Q: The target is a Uma2 family endonuclease from Aquificota, possibly just one domain of it: MQVKTKLTAEEFFGIYPEESRIELIEGEVYEMPAPSVNHQRVLFYLSRSIHEHLSASKVKGEVFIAPVDVVFSEEIVLQPDIVYLSDLSKVKDRIYGVPDLVVEVASPSTLKRDITDKMKIYEKYGVKEYWIVFPSEKTILVYQLTENGYELFSSAIEKGKVRSKILEGFEINLEEVFGGL

The starting minibinder is: MKRYLKLPAKYSFYHKGEERQIPILVLVKMNEKEFDELSNAKDDEEFYRILRKYADIDYEEVIKKIEEALQ

Modelled complex:
Amino acid sequence: MQVKTKLTAEEFFGIYPEESRIELIEGEVYEMPAPSVNHQRVLFYLSRSIHEHLSASKVKGEVFIAPVDVVFSEEIVLQPDIVYLSDLSKVKDRIYGVPDLVVEVASPSTLKRDITDKMKIYEKYGVKEYWIVFPSEKTILVYQLTENGYELFSSAIEKGKVRSKILEGFEINLEEVFGGL
Amino acid sequence: MKRYLKLPAKYSFYHKGEERQIPILVLVKMNEKEFDELSNAKDDEEFYRILRKYADIDYEEVIKKIEEALQ
């Protein structure tokens, strides 16, 4: 198989093992770097907080963490770090459809994709809320989808807290995410 | 002119002969053509060059953060 050959999602799944750390973006395959321990810590602390909020508020939906395939189209299959969906009919062996909320934990090797290709995809397909988390800079940015595209809704650097718009009442202090790093 | 990105960056300064860094939030203003340019950057060097080209740094905030870091 040639990296330059564009693939459909079906072809992509037929070629690569289910456990693979790879994404399909407009038919082209991209490898995901192995996460560091600090990436895993951030992913765990944040996803746990989201899960606890859903349980406490009894809001319908479920949170998932990477690796999990999210199929946006025949040419786009992503593995976001954290995904929240209210419509569980989209959940099969993979997630088929658009999540309500996506979190990407950025690193130097993923930053370009997170703020260009992925941001455009999430915007185009209607992901309502997009979190970009920067462990090195102890920063969280929360973007909300508007009719004008993504606009920054909540942010904090080093200290303070951020909040979600679609997960009503959900806030998290940066210390809860970054304090153990 | 439609995209306003905020991104963390590290601002370098010298204090008592030592290079120090603090994190800051930088506003990057780009129209769609400029954003496509960023998306199509061939490598990290070009990617950051484009970001810096359109970056707007609030130096009053930088000075405040430097002062806080030196307390």

A: Every structure and every effect on binding here is a computed prediction, plausible perhaps, but never measured.

Q: Is predicted binding worse or better with R3D and F47W in the binder?

A: Far worse, so the starting design remains the baseline. Arg3, on the binder's first strand, forms a salt bridge with the target's Glu123, which a negative aspartate cannot replace. In the second helix, tryptophan keeps Phe47's packing on the target's Leu111, Lys112 and Ile115, but neighbouring Tyr48 loses Leu111. Either mutation could be responsible.

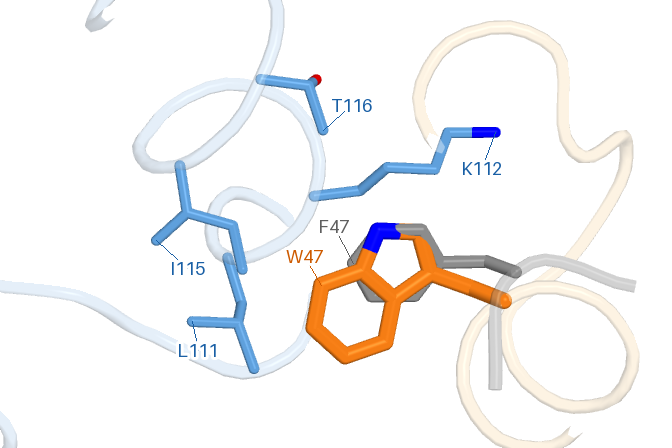
F47W beside the target's Leu111, Lys112, Ile115 and Thr116, with the old side chain gray, the new one orange and target residues blue. In every panel, a dashed line is a polar contact in that particular model; the description keeps to bonds found in a majority of the models.

Q: Does F35D help, hurt or look neutral?

A: It looks neutral and is not kept. Phe35, in the binder's first helix, rests on the target's Thr116 and Lys120. Aspartate gives up Thr116 but pairs with Lys120, perhaps compensating for the salt bridges that the binder's Asp36 and Arg3 lose.

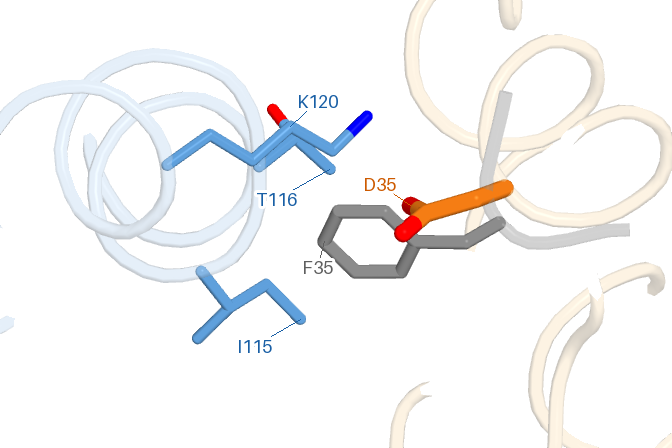
F35D with the target's Ile115, Thr116 and Lys120.

Q: Do L5K and P8K reduce predicted affinity?

A: Yes, sharply, and both are dropped. On the binder's first strand, Leu5 lies against the target's Met119, and Pro8 against Phe134, Glu137 and Thr139. The variant has no reliable pose, so its contacts are unknown. Charged lysines may suit these largely nonpolar contacts poorly.

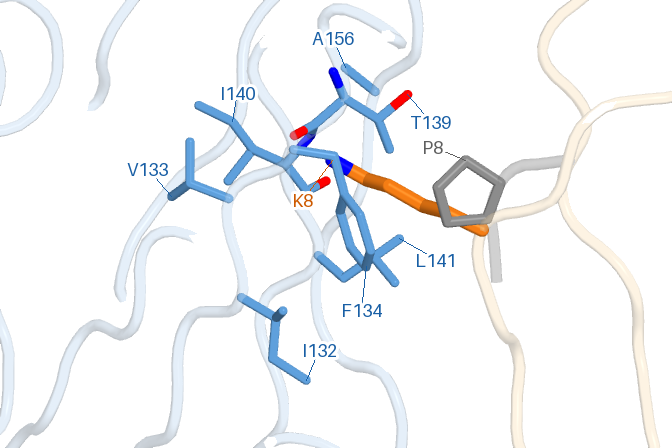
P8K laid onto the earlier design's pose, near the target's Phe134, Thr139 and Leu141.

Q: Can you tell me whether binding gets worse or better with F35Y and L38D?

A: Much worse, most likely, so the baseline stands. In the binder's first helix, Tyr35 keeps the target's Lys120 and hydrogen-bonds to the backbone of Ile115, but leaves Thr116. Leu38 also covers Thr116, whereas Asp38 only grazes Lys112. Lost nonpolar packing is a plausible cause, though the mutations' effects cannot be separated.

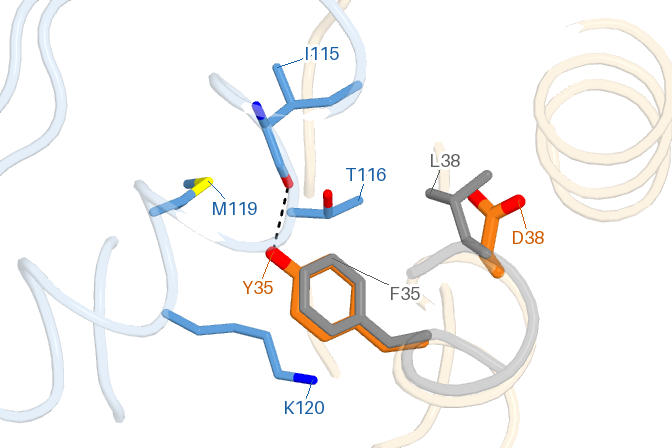
F35Y and L38D with the target's Ile115, Thr116, Met119 and Lys120.

Q: Is modelled binding worse or better with M1K and K2I?

A: Better, and this variant becomes the baseline. Neither original residue, at the binder's N-terminus, holds a steady contact. Lys1 now brushes the target's loop residues Asn148 and Gly149, while Ile2 still has no lasting partner. These contacts do little to explain the gain.

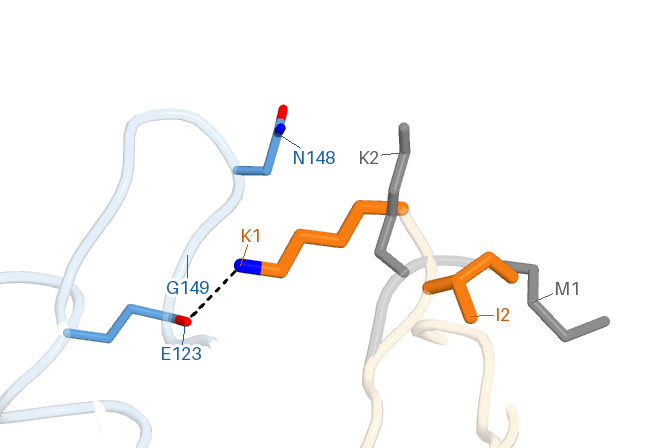
M1K and K2I with the old binder laid onto the new pose, near the target's Glu123, Asn148 and Gly149.

Q: How do you rate K6R: helpful, harmful or neutral?

A: Neutral in the prediction, so Lys6 stays. This first-strand binder residue hydrogen-bonds through its backbone to the target's Tyr143 and lies against Leu152. Arginine, also long and positive, preserves both. The binder's Leu25 picks up the target's Leu141 without evident benefit.

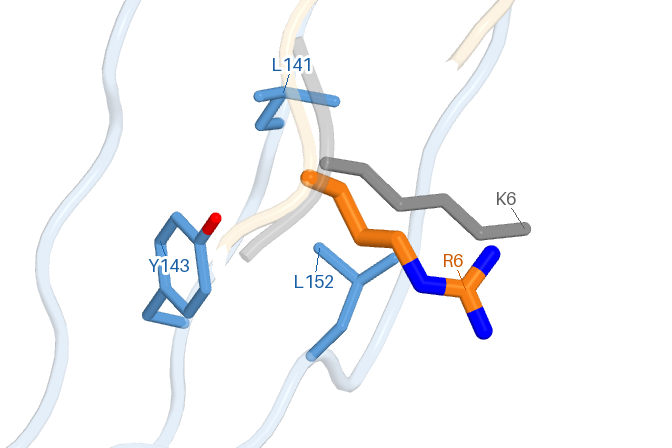
K6R with the target's Leu141, Tyr143 and Leu152.

Q: Does S39N reduce the expected affinity?

A: Yes, it does, and it is rejected. Ser39, in the binder's first helix, touches the target's Thr116 and hydrogen-bonds through its backbone to Lys112. Asparagine keeps Thr116 and reaches the backbone of Asp117, but the Lys112 bond disappears. The larger side chain may prevent the helix from sitting as closely.

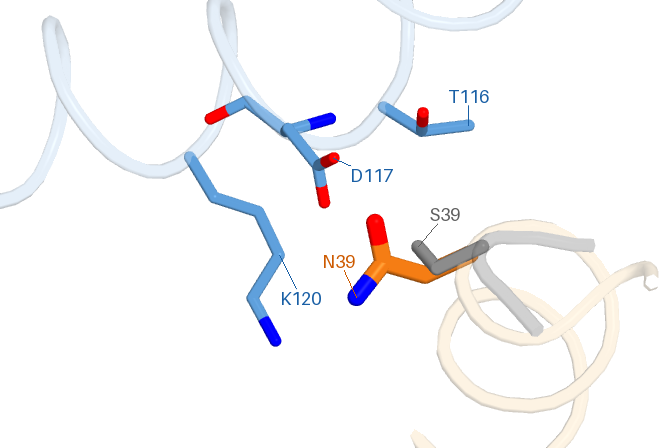
S39N with the target's Thr116, Asp117 and Lys120.

Q: Does binding get worse or better with the P8A and F47V variant?

A: Probably worse, so neither is carried forward. The binder's Ala8 retains proline's partners, the target's Phe134, Glu137 and Thr139. Val47, much smaller than phenylalanine, loses the target's Leu111 and Ile115 and keeps only Lys112. That loss could matter, as could removing proline's rigidity. New contacts from the binder's Lys10 to the target's Ser136 do not rescue the variant.

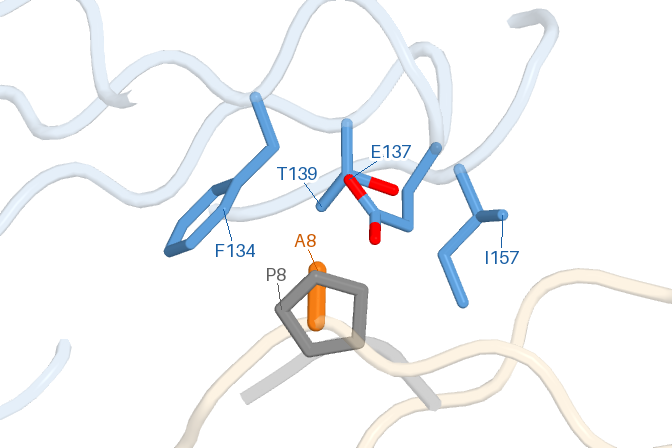
P8A with the target's Phe134, Glu137, Thr139 and Ile157.

Q: With L5M and F47W, is predicted binding worse or better?

A: Worse, and the baseline is unchanged. The binder's Leu5 now touches both Met119 and Tyr143 of the target, while methionine keeps only Met119. Trp47 adds the target's Thr116, but the binder's Tyr48 again loses Leu111, and Ser39 loses its bond to Lys112. The bigger ring may disturb its neighbours, though it is never tried alone.

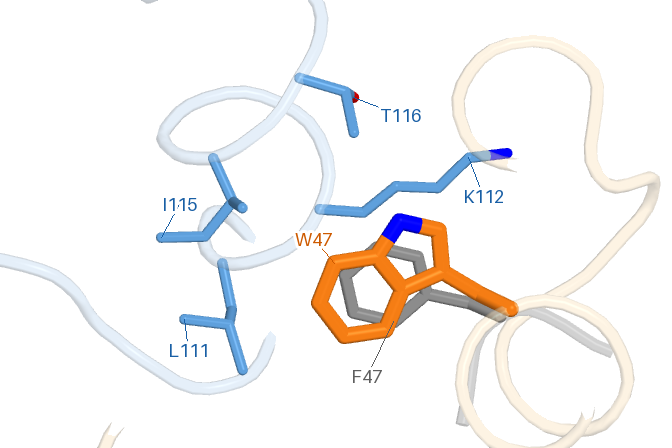
F47W with the target's Leu111, Lys112, Ile115 and Thr116.

Q: Do P8Q and F47Q help, hurt or leave things neutral?

A: They are predicted to hurt badly and are discarded. The binder's Pro8 normally meets the target's Phe134, Glu137 and Thr139, and Phe47 covers Leu111, Lys112 and Ile115. With both replaced, no dependable binding arrangement emerges. Polar glutamines are presumably poor substitutes for these nonpolar rings.

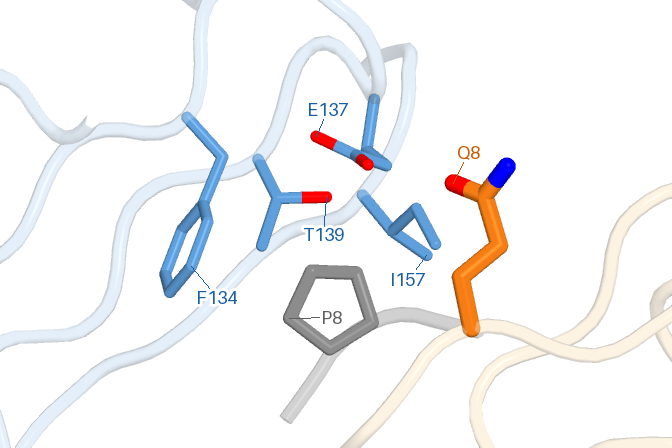
P8Q laid onto the earlier design's pose, near the target's Phe134, Glu137, Thr139 and Ile157.

Q: Does L7M lower the modelled affinity?

A: No, it raises it, and Met7 joins Lys1 and Ile2 in the baseline. Leu7, on the binder's first strand, touches the target's Ile115. Methionine keeps that contact and also reaches Phe134, so its longer, flexible side chain probably fills this hydrophobic space better. Elsewhere, the binder's Leu25 gains the target's Ala156, while Phe47 lets go of Ile115.

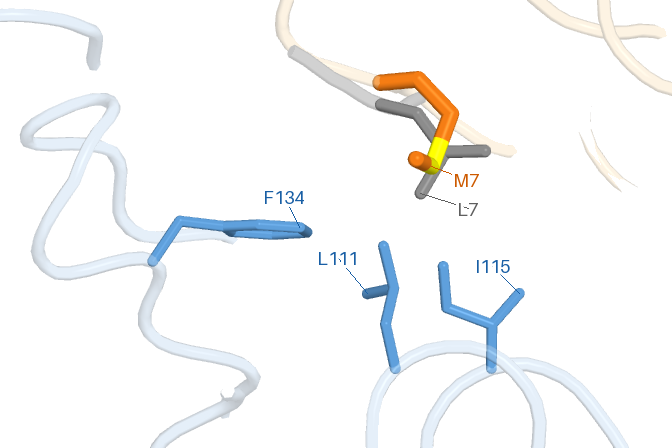
L7M with the target's Leu111, Ile115 and Phe134.

Q: Can you tell me whether S39A makes binding worse or better?

A: Most likely neither, so serine remains. In this baseline, the binder's Ser39 also hydrogen-bonds to the target's Asp117. Alanine loses that bond but preserves the Thr116 contact and the backbone bond to Lys112. Together with the asparagine result, this suggests that small size matters more than the hydroxyl.

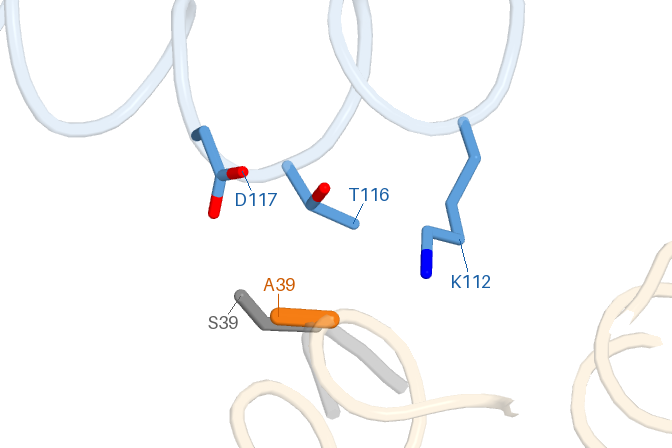
S39A with the target's Lys112, Thr116 and Asp117.

Q: Is binding expected to be worse or better with L38Y?

A: Far worse, so the binder keeps Leu38. Tyrosine retains leucine's contact with the target's Thr116 and adds Ile115. However, the binder's Ser39 loses the target's Asp117, Phe47 loses Leu111, and Leu25 loses Ala156. The bulky ring seems to shift the surrounding interface.

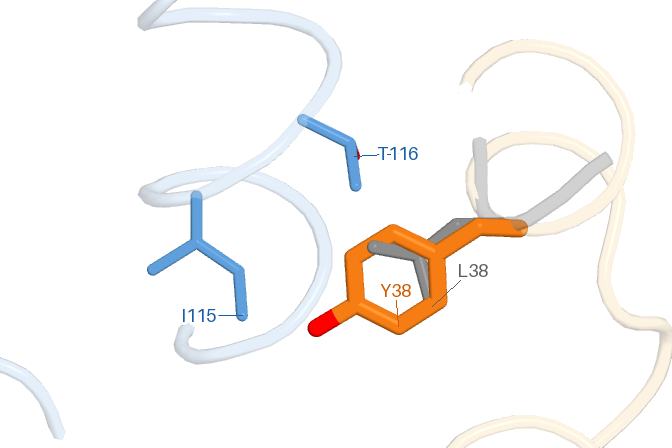
L38Y with the target's Ile115 and Thr116.

Q: Is R52A helpful, harmful or neutral?

A: Neutral by prediction, and not adopted. Position 52, in the binder's second helix, has no stable target contact as arginine or alanine, so there is apparently little to lose.

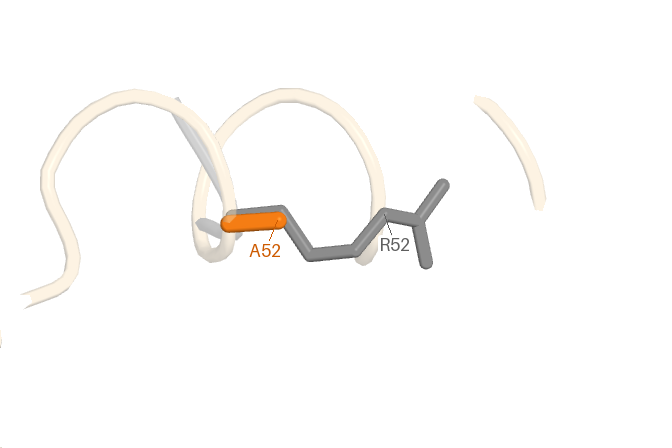
R52A, with no target residue close enough to be drawn.

Q: Does K65Q reduce predicted affinity?

A: No, it leaves it about as is, and the baseline holds. Lys65, in the binder's third helix, only skims the target's Ile157, and glutamine makes no lasting contact. That fringe interaction appears dispensable.

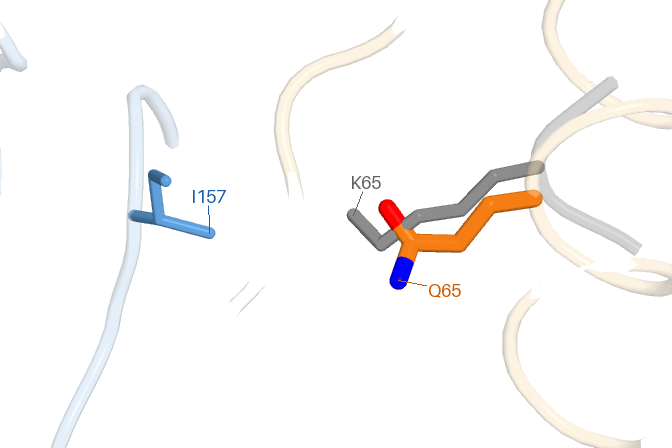
K65Q with the target's Ile157.

Q: Does binding get worse or better with the R3N variant?

A: Worse, most likely, so Arg3 stays. The binder trades its salt bridge from position 3 to the target's Glu123 for a hydrogen bond to Lys120. Its Asp36 stops pairing with Lys120, its positive Lys1 comes close to that lysine, and its Leu5 loses the target's Tyr143. The cost may lie in this wider rearrangement, since F35D loses the Glu123 bridge without a net penalty.

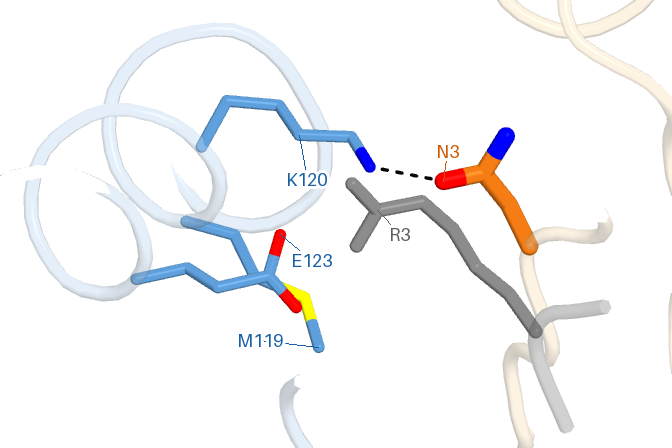
R3N with the target's Met119, Lys120 and Glu123.

Q: Is modelled binding worse or better with K6R and P8A together?

A: Far worse, and the pair is rejected. The binder's Arg6 still meets the target's Tyr143 and Leu152, and Ala8 still meets Phe134, Glu137 and Thr139. Yet the binder's Leu5 loses Tyr143, Met7 loses Phe134, and Leu25 loses Ala156. K6R alone is neutral on an earlier baseline, which casts suspicion on losing the proline, whose ring may hold the strand in place. A combined effect remains possible.

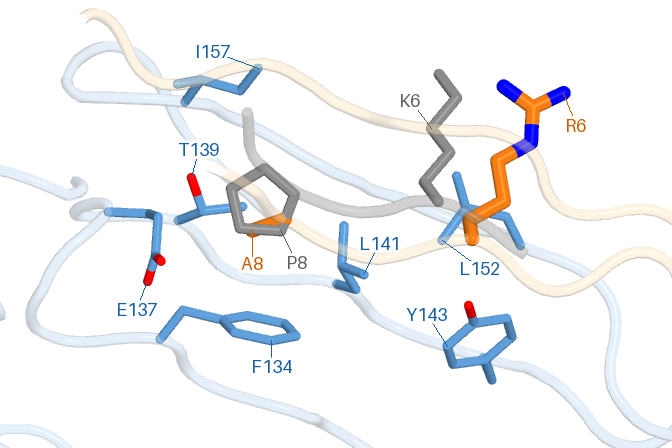
P8A and K6R with the target's Phe134, Glu137, Thr139, Tyr143 and Leu152.

Q: How do S12P and M30L rate: helpful, harmful or neutral?

A: Neutral in the model, so neither is kept. These positions, on the binder's first and second strands, make no steady target contact before or after. The binder's Met7 gains the target's Leu111 and Phe47 regains Ile115, with no clear benefit.

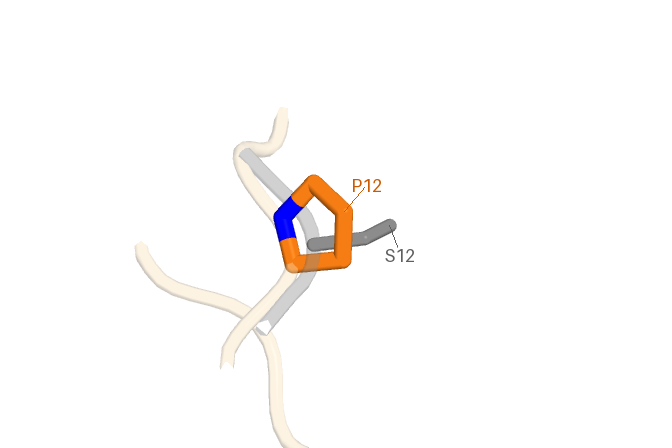
S12P, with no target residue close enough to be drawn.

Q: Which design comes out best overall?

A: The baseline carrying M1K, K2I and L7M, which is predicted to bind far better than the start. Its interface is modelled with confidence, and in this final structure the binder's Lys1 joins Arg3 in pairing with the target's Glu123.

Its sequence is: KIRYLKMPAKYSFYHKGEERQIPILVLVKMNEKEFDELSNAKDDEEFYRILRKYADIDYEEVIKKIEEALQ

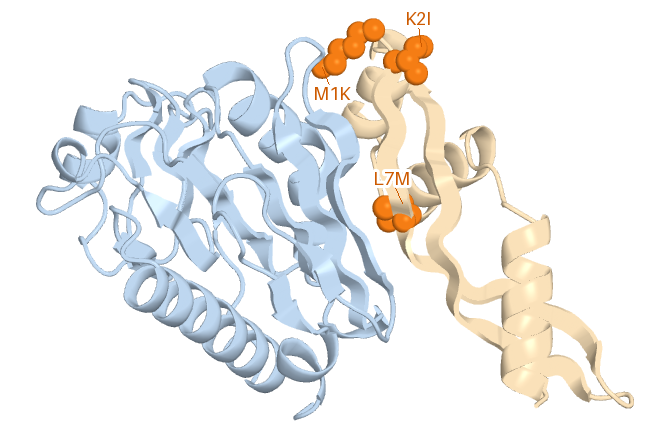
The final complex, with the target pale blue, the binder pale orange and the side chains that differ from the start as orange spheres.

Q: What does this target want from a binder?

A: The predictions favor close-fitting nonpolar side chains along the binder's first strand: Leu5 against the target's Met119 and Tyr143, Met7 reaching Ile115 and Phe134, and Pro8 beside Phe134, Glu137 and Thr139. Position 6 supplies a backbone bond to Tyr143 and accepts lysine or, as a lone mutation, arginine. Arginine is preferred at position 3, facing Glu123. The binder's Pro23 and Leu25 cover the target's Ile157, though no trial varies them.

Against the target's helix, the predictions favor leucine at binder position 38, a small serine or alanine at 39, and phenylalanine at 47. Position 35, by the target's Lys120, tolerates phenylalanine or aspartate, and positions 12, 30, 52 and 65 accept the substitutions tried.

They argue against extra bulk at binder positions 38 and 39, and against giving up Arg3. Every variant replacing Leu5, Pro8 or Phe47 also fares worse, although those mutations always come in pairs, so the case for each residue is less certain.